Redesigning a small helical binder against a minor capsid protein

An arginine stands out from one helix of the target, a minor capsid protein, with a leucine and a valine close by and loops carrying charged residues on either side. The starting binder, 86 residues long, laid its third and fourth helices across this site. Every structure and every verdict on binding here was computed, not measured.

Target sequence: MISDKKEKPRMLAAAEEVGKISRSMLVWANTFPEKPVDIIKYEFLTSDQGDETGMALSTIQGTYITKRFILGGYQAEYQFKLIYRIKPGRSNDKRLDADERLNHFGDWARKNLPDLGDEIRALRVEPTTQSSKFASYEDGYEDYQILMKLTYEVGV

Starting binder: SELERKVAKILKYLAKKMEGMSQKERVEFVEKIIEKMNRKDVHTMALMTEQEDEEAIGDPKKRKLYHTIGKVLNKKLGELLEKEKQ

Predicted structure:
């Protein structure tokens, strides 16, 4: 396919598809066996967990089509991150545990594909980075993250 | 779909019955209701519970009910997925 105009990267998928993917990925992430929190939330970390930790799945880039097939189906990518908020104090053990937990999530994701429904097939879920500290706050919280990519196919 | 209609009825029933329960009672009640559900049904219910939670923004009492339901469903779903690997 050739375009006459200088376009942005591949087209974004429909907003309804993005919502369905995000919801499915959130449910999927919550099945992670080493999940250190009761529930992984969407986009939003709160202190309402009453504790020193929290975890959220956040979209980095909405889904976008990377390849179209002759018969009408397509392949797309969904980029997201898993954020783990801790309050480690002086404990490097807590910091190292956060890194390890997120890297284990990445490893688990390679082996455990999400169910995206009948019309969408997950091809791969994999980390694009290792875990790293993303932020430190004045109240002593630190955020750790791992960046992830889902590759999927939509119908044919 | 028929499954989605069935699940919607279950979620409505849970929301009504759970209003007067303690958190411990709520967890145990949801566990009992979903005890014999298969993986596909639990997965569908988890997806619909997330949608109900999104639609309940601005209603903290409803959101708390759906967070509880979701927590129990996600645990059950994880258990069923692990069993399938064995």
């Amino acid at each position: 396919m050739i375009s006459d105009k200088k376009e942005k990267p591949r087209m974004l998928a429909a907003a309804e598809e993005v919502g369905k993917i995000s919801r499915s990925m959130l449910v999927w992430a919550n099945t992670f066996p080493e999940k250190p929190v009761d529930i992984i939330k969407y986009e939003f970390l709160t202190s309402d967990q009453g504790d020193e930790t929290g975890m959220a799945l956040s979209t980095i880039q909405g889904t976008y089509i990377t390849k179209r097939f002759i018969l009408g189906g397509y392949q797309a990518e969904y980029q997201f991150k898993l954020i783990y908020r801790i309050k480690p104090g002086r404990s490097n053990d807590k910091r190292l545990d956060a890194d390890e937990r997120l890297n284990h999530f990445g490893d688990w994701a390679r082996k455990n594909l999400p169910d995206l429904g009948d019309e969408i097939r997950a091809l791969r879920v994999e980390p694009t980075t290792q875990s790293s500290k993303f932020a430190s706050y004045e109240d002593g919280y630190e955020d750790y993250q791992i960046l992830m990519k889902l590759t999927y196919e939509v119908g044919v | 779909s028929e499954l989605e209609r069935k699940v919607a009825k279950i979620l409505k029933y849970l929301a009504k019955k759970m209003e007067g329960m303690s958190q411990k009672e709520r967890v145990e009640f949801v566990e009992k209701i979903i005890e014999k559900m298969n993986r596909k049904d639990v997965h569908t219910m988890a997806l619909m519970t997330e949608q109900e939670d999104e639609e309940a923004i601005g209603d903290p009492k409803k959101r708390k009910l759906y967070h509880t339901i979701g927590k129990v469903l996600n645990k059950k779903l994880g258990e069923l997925l692990e069993k399938e690997k064995q």

Each trial made one or more swaps in the running best, initially the starting binder, and was compared with it.

Trial 1. In the L47K variant, the binder's predicted hold on the target was weaker. Leu47, on binder helix 3, had rested against the target's Arg23, Ser24 and Val27. The lysine variant could not be placed reliably, but a positive charge beside Arg23 and a nonpolar valine was probably a poor exchange for leucine's close fit.

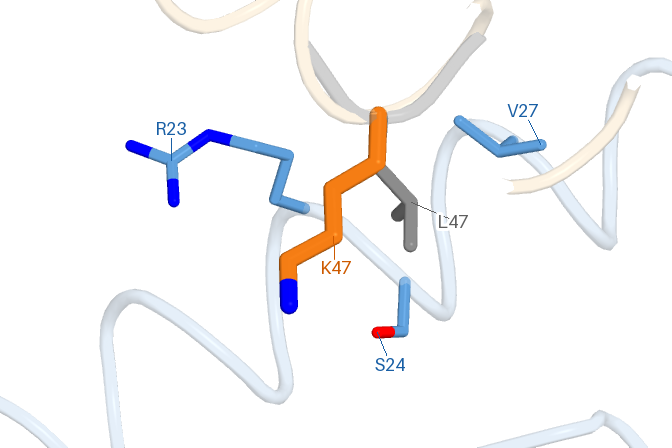
L47K overlaid on the earlier pose near target Arg23, Ser24 and Val27, with the old side chain gray, the new one orange and target residues blue. These views use one predicted model apiece and draw its polar contacts as dashes; the text goes by what most predictions agree on, which may be fewer bonds.

Trial 2. Adding K71E to the binder was predicted to weaken binding. Lys71, on helix 4, had lain against the target's Asp38. No dependable pose emerged with glutamate, which would presumably have set one negative charge against another.

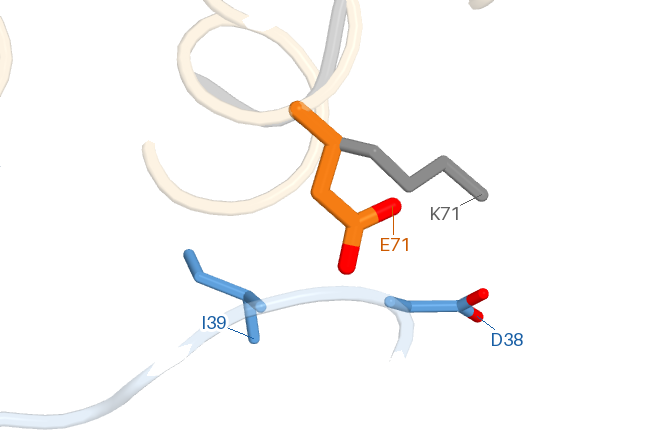
K71E overlaid on the earlier pose, beside target Asp38 and Ile39.

Trial 3. With K71Y present, the modelled hold loosened, and the binder's placement was again uncertain. Tyrosine carries no charge, so repulsion could not account for both results at this position. More likely, the target's Asp38 favored a flexible, positive neighbor.

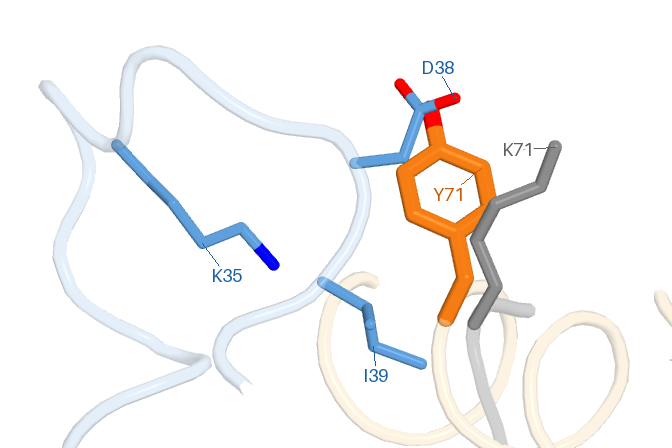
K71Y with target Lys35, Asp38 and Ile39.

Trial 4. For the variant combining L47G, E50R and L81M, binding was expected to decrease, and no convincing complex was found. Glycine removed the side chain that had met the target's Arg23, Ser24 and Val27. Arginine put a positive charge where Glu50 had touched target Arg23 and Leu26, and methionine replaced a leucine lying on target Thr31. The blame could not be divided among them.

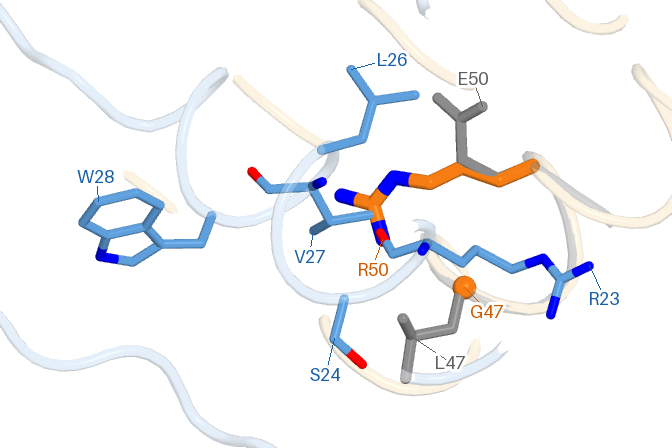
E50R and L47G overlaid on the earlier pose, with target Arg23, Ser24, Leu26, Val27 and Trp28.

Trial 5. Binding-wise, the variant with L77F, L81S and E82V was predicted to be impaired. Leu77 and Leu81 of helix 4 had both leaned on the target's Thr31, while Glu82 only grazed target Pro33. Enlarging one leucine and making the other small and polar may have spoiled that packing, though the pose was too uncertain to say.

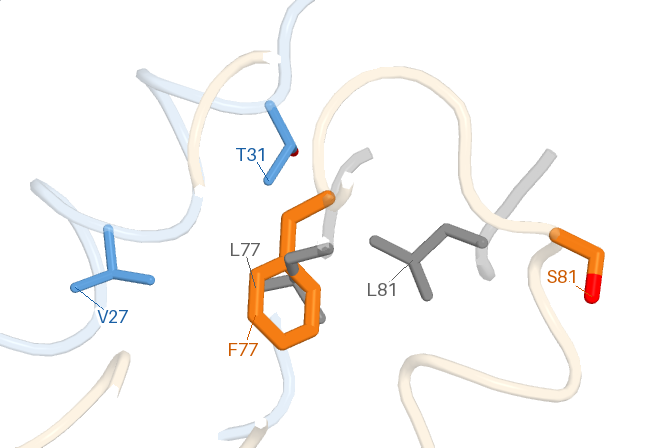
L81S and L77F overlaid on the earlier pose, near target Val27 and Thr31.

Trial 6. One would expect the L77V variant to bind more weakly than the running best, according to the calculation. Its position on the target was unresolved. Valine is nonpolar but shorter than leucine and less comfortable in a helix, so it may have reproduced the contact with target Thr31 poorly.

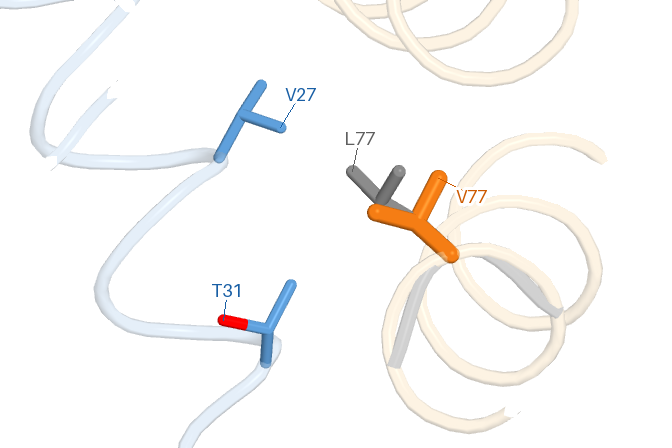
L77V overlaid on the earlier pose, near target Val27 and Thr31.

Trial 7. In the L47I variant, the computed hold was weaker, and no trustworthy pose remained. Isoleucine matches leucine in size and greasiness but branches closer to the backbone. That suggested the surface formed by the target's Arg23, Ser24 and Val27 was sensitive to shape as well as polarity.

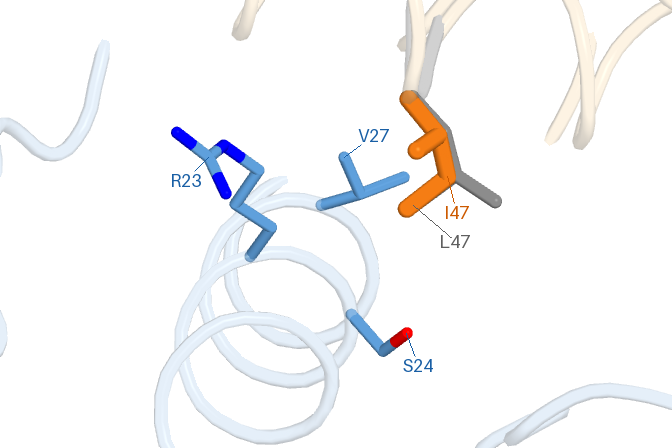
L47I with target Arg23, Ser24 and Val27.

Trial 8. Adding L77Y was predicted to make binding weaker. A broad aromatic ring replaced the leucine on the target's Thr31, and the binder found no settled placement. With both smaller and larger side chains faring worse, leucine's dimensions seemed to suit this spot.

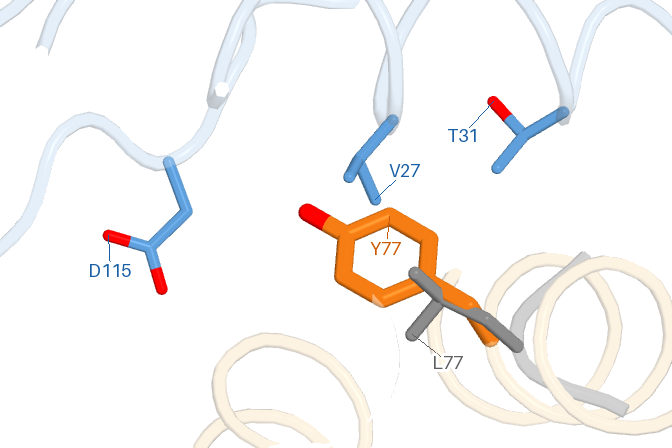
L77Y with target Val27, Thr31 and Asp115.

Trial 9. With K40R, A46M and L47Y present, the hold was predicted to loosen. Lys40 had made no lasting contact, whereas Ala46 and Leu47 both touched the target's Val27. Two bulkier side chains might have crowded that valine, but without a credible pose or separate swaps, this remained a guess.

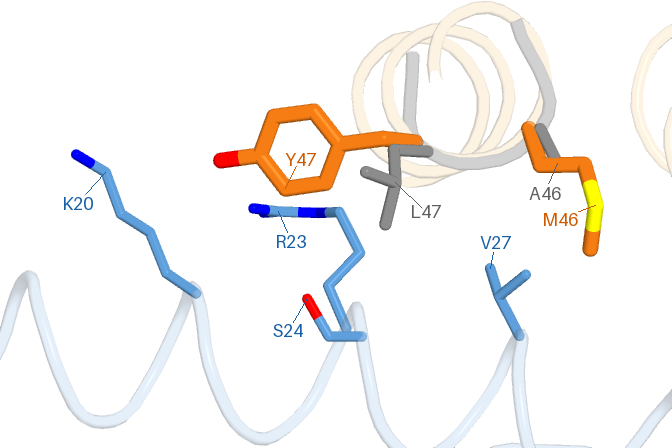
L47Y and A46M overlaid on the earlier pose, with target Lys20, Arg23, Ser24 and Val27.

Trial 10. For the H43R variant, binding was expected to increase relative to the running best. His43, on helix 3, had simply rested against the target's Asp115. Arginine kept that packing and added a salt bridge to the aspartate and a hydrogen bond to its backbone. Its reach and dependable positive charge probably suited this acidic loop. The binder's Glu50 also gained a salt bridge with target Arg23. H43R was carried forward.

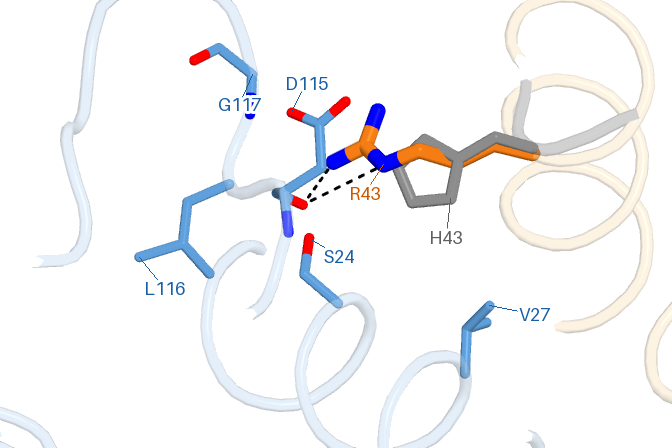
H43R with target Ser24, Val27, Asp115, Leu116 and Gly117.

Trial 11. Binding-wise, the E50V variant was predicted to be greatly improved. Valine gave up the glutamate's salt bridge with the target's Arg23 but still packed against Arg23 and Leu26. The contacts alone did not explain so large a gain. Possibly a compact nonpolar group suited Leu26 better and avoided the cost of stripping water from a carboxylate. E50V joined the running best.

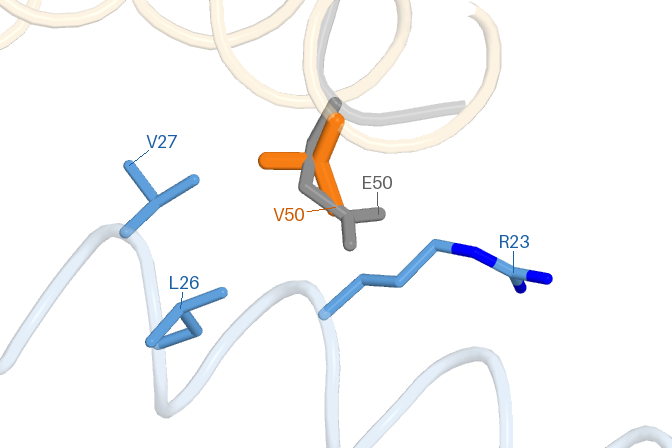
E50V with target Arg23, Leu26 and Val27.

Trial 12. The E54D variant would be expected to bind more weakly than the running best. Glu54, on helix 3, had formed a salt bridge with the target's Arg23. Aspartate, with the same charge but one carbon shorter, made no steady contact and apparently fell short. A new bridge between binder Lys40 and target Asp118 did not make up the difference.

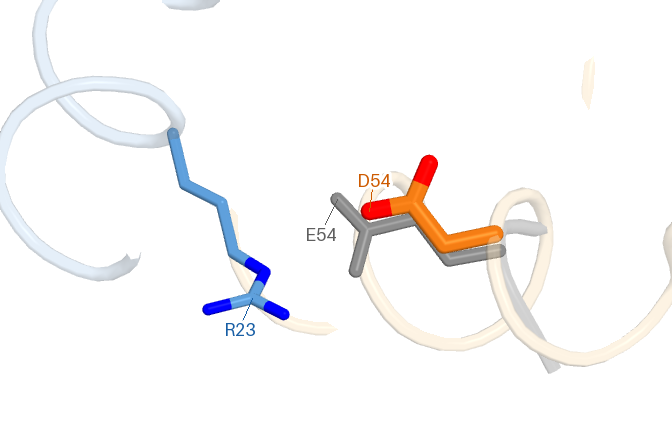
E54D with target Arg23.

Trial 13. In the R43Y variant, the predicted hold was far weaker. In the running best, Arg43 paired with the target's Asp115 and hydrogen-bonded to both its backbone and target Ser24. Tyrosine kept no stable contact, and the binder took a different pose, suggesting that the arginine had helped fix its orientation.

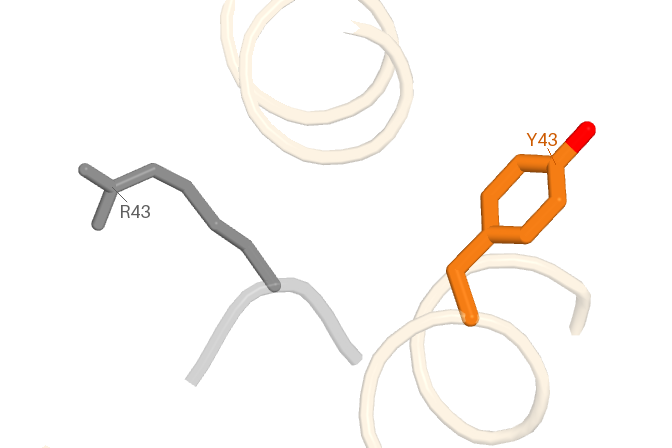
R43Y with the earlier binder overlaid on the new pose and no target residue near enough to draw.

Trial 14. Adding M48K, P60R and N74F together was predicted to tighten binding. Positions 48 and 60 had no steady contact before or after. On helix 4, Asn74 had touched only the target's Asn30, whereas phenylalanine also reached Val27 and Ile39, spanning nonpolar surface from helix to loop. Binder His67 gained packing on Ile39, while Leu47 lost touch with target Ser24, and Val50 with target Arg23. The ring was the likeliest contributor, but it was never tested alone. All three swaps were kept.

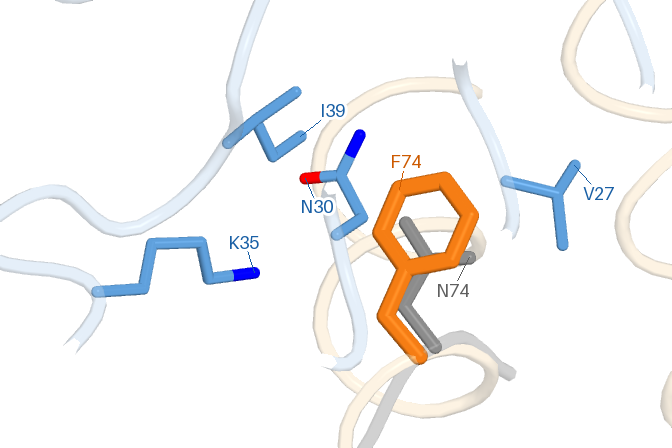
N74F with target Val27, Asn30, Lys35 and Ile39.

Trial 15. With R43E, V50L and K85R present, the modelled hold loosened. Glutamate at 43 lost the arginine's bonds to the target's Asp115 and Ser24 and lay against Val27 instead. Leu50 kept target Leu26 and reached Ile39, while Arg85 merely brushed target Asn112 and Leu113, where lysine had hydrogen-bonded to Asn112.

The binder also shifted, parting Ala46 from target Val27, and Leu47 and Glu54 from target Arg23. Its Asp53 gained packing on Ile39 and a salt bridge to target Lys41, but its Arg63 came close to that same positive lysine. The charge reversal at 43 was a plausible culprit, though not an isolated one.

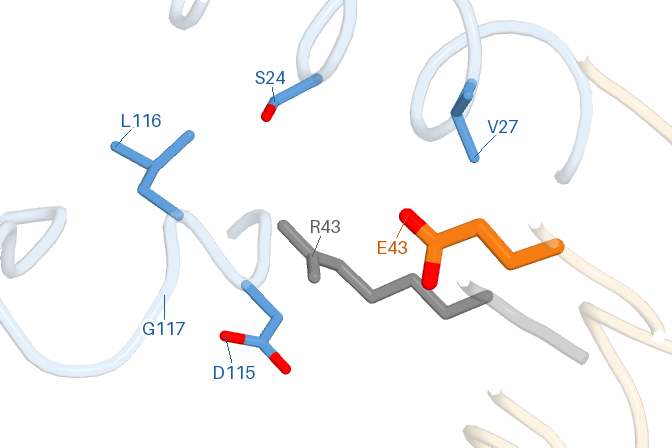
R43E with target Ser24, Val27, Asp115, Leu116 and Gly117.

Trial 16. For the H67Q variant, binding was expected to decrease. His67, on helix 4, had packed against the target's Ile39 and hydrogen-bonded to Lys41. Glutamine retained the packing but lost the bond, perhaps because the rigid histidine ring presented its acceptor better than a flexible amide could.

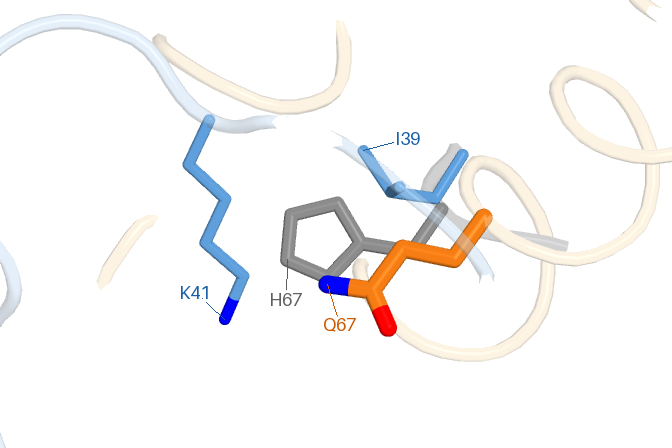
H67Q with target Ile39 and Lys41.

Trial 17. Binding-wise, the Q51W variant was predicted to be severely impaired. Gln51, on helix 3, had lain against the target's Arg23. Tryptophan kept that contact and spread onto target Ser22 and Tyr42, but the salt bridge from binder Glu54 to Arg23 disappeared. The bulky ring probably disturbed the arginine's surroundings at a cost its extra packing could not repay.

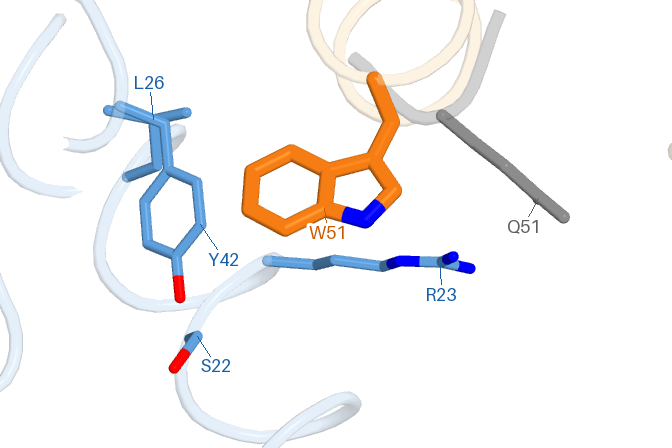
Q51W with target Ser22, Arg23, Leu26 and Tyr42.

The best design overall came from trial 14 and carried H43R, M48K, E50V, P60R and N74F. It had a confidently modelled interface and was predicted to bind far better than the starting binder.

Final binder: SELERKVAKILKYLAKKMEGMSQKERVEFVEKIIEKMNRKDVRTMALKTVQEDEEAIGDRKKRKLYHTIGKVLFKKLGELLEKEKQ

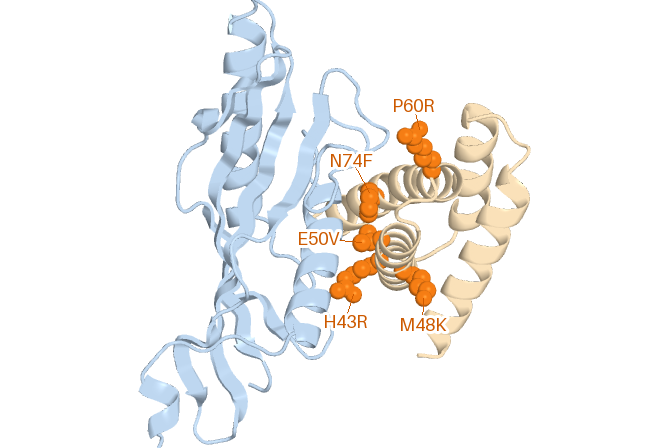
The whole final complex, with the target pale blue, the binder pale orange and side chains that differ from the start shown as orange spheres.

Against this target, the predictions favored a well-fitted nonpolar center. On the binder, that meant Ala46 and Leu47 over the target's Val27, a compact valine at 50 against Leu26, and leucines at 77 and 81 on Thr31. Phe74, spanning target Val27, Asn30 and Ile39, belonged to this center too, although its own contribution was not isolated.

Around the center, the predictions favored polar side chains of suitable charge and reach: Arg43 for the target's Asp115, Glu54 for Arg23, His67 for Lys41 and Lys71 for Asp38. Binder Arg39 also paired with Asp115, and Lys85 hydrogen-bonded to Asn112, though neither was tested alone. The changes to avoid were reshaping the leucines at 47 and 77, removing the positive charge at 43 or 71, keeping glutamate at 50, shortening the acid at 54, trading His67 for glutamine, and placing a bulky ring at 51 beside the target's Arg23.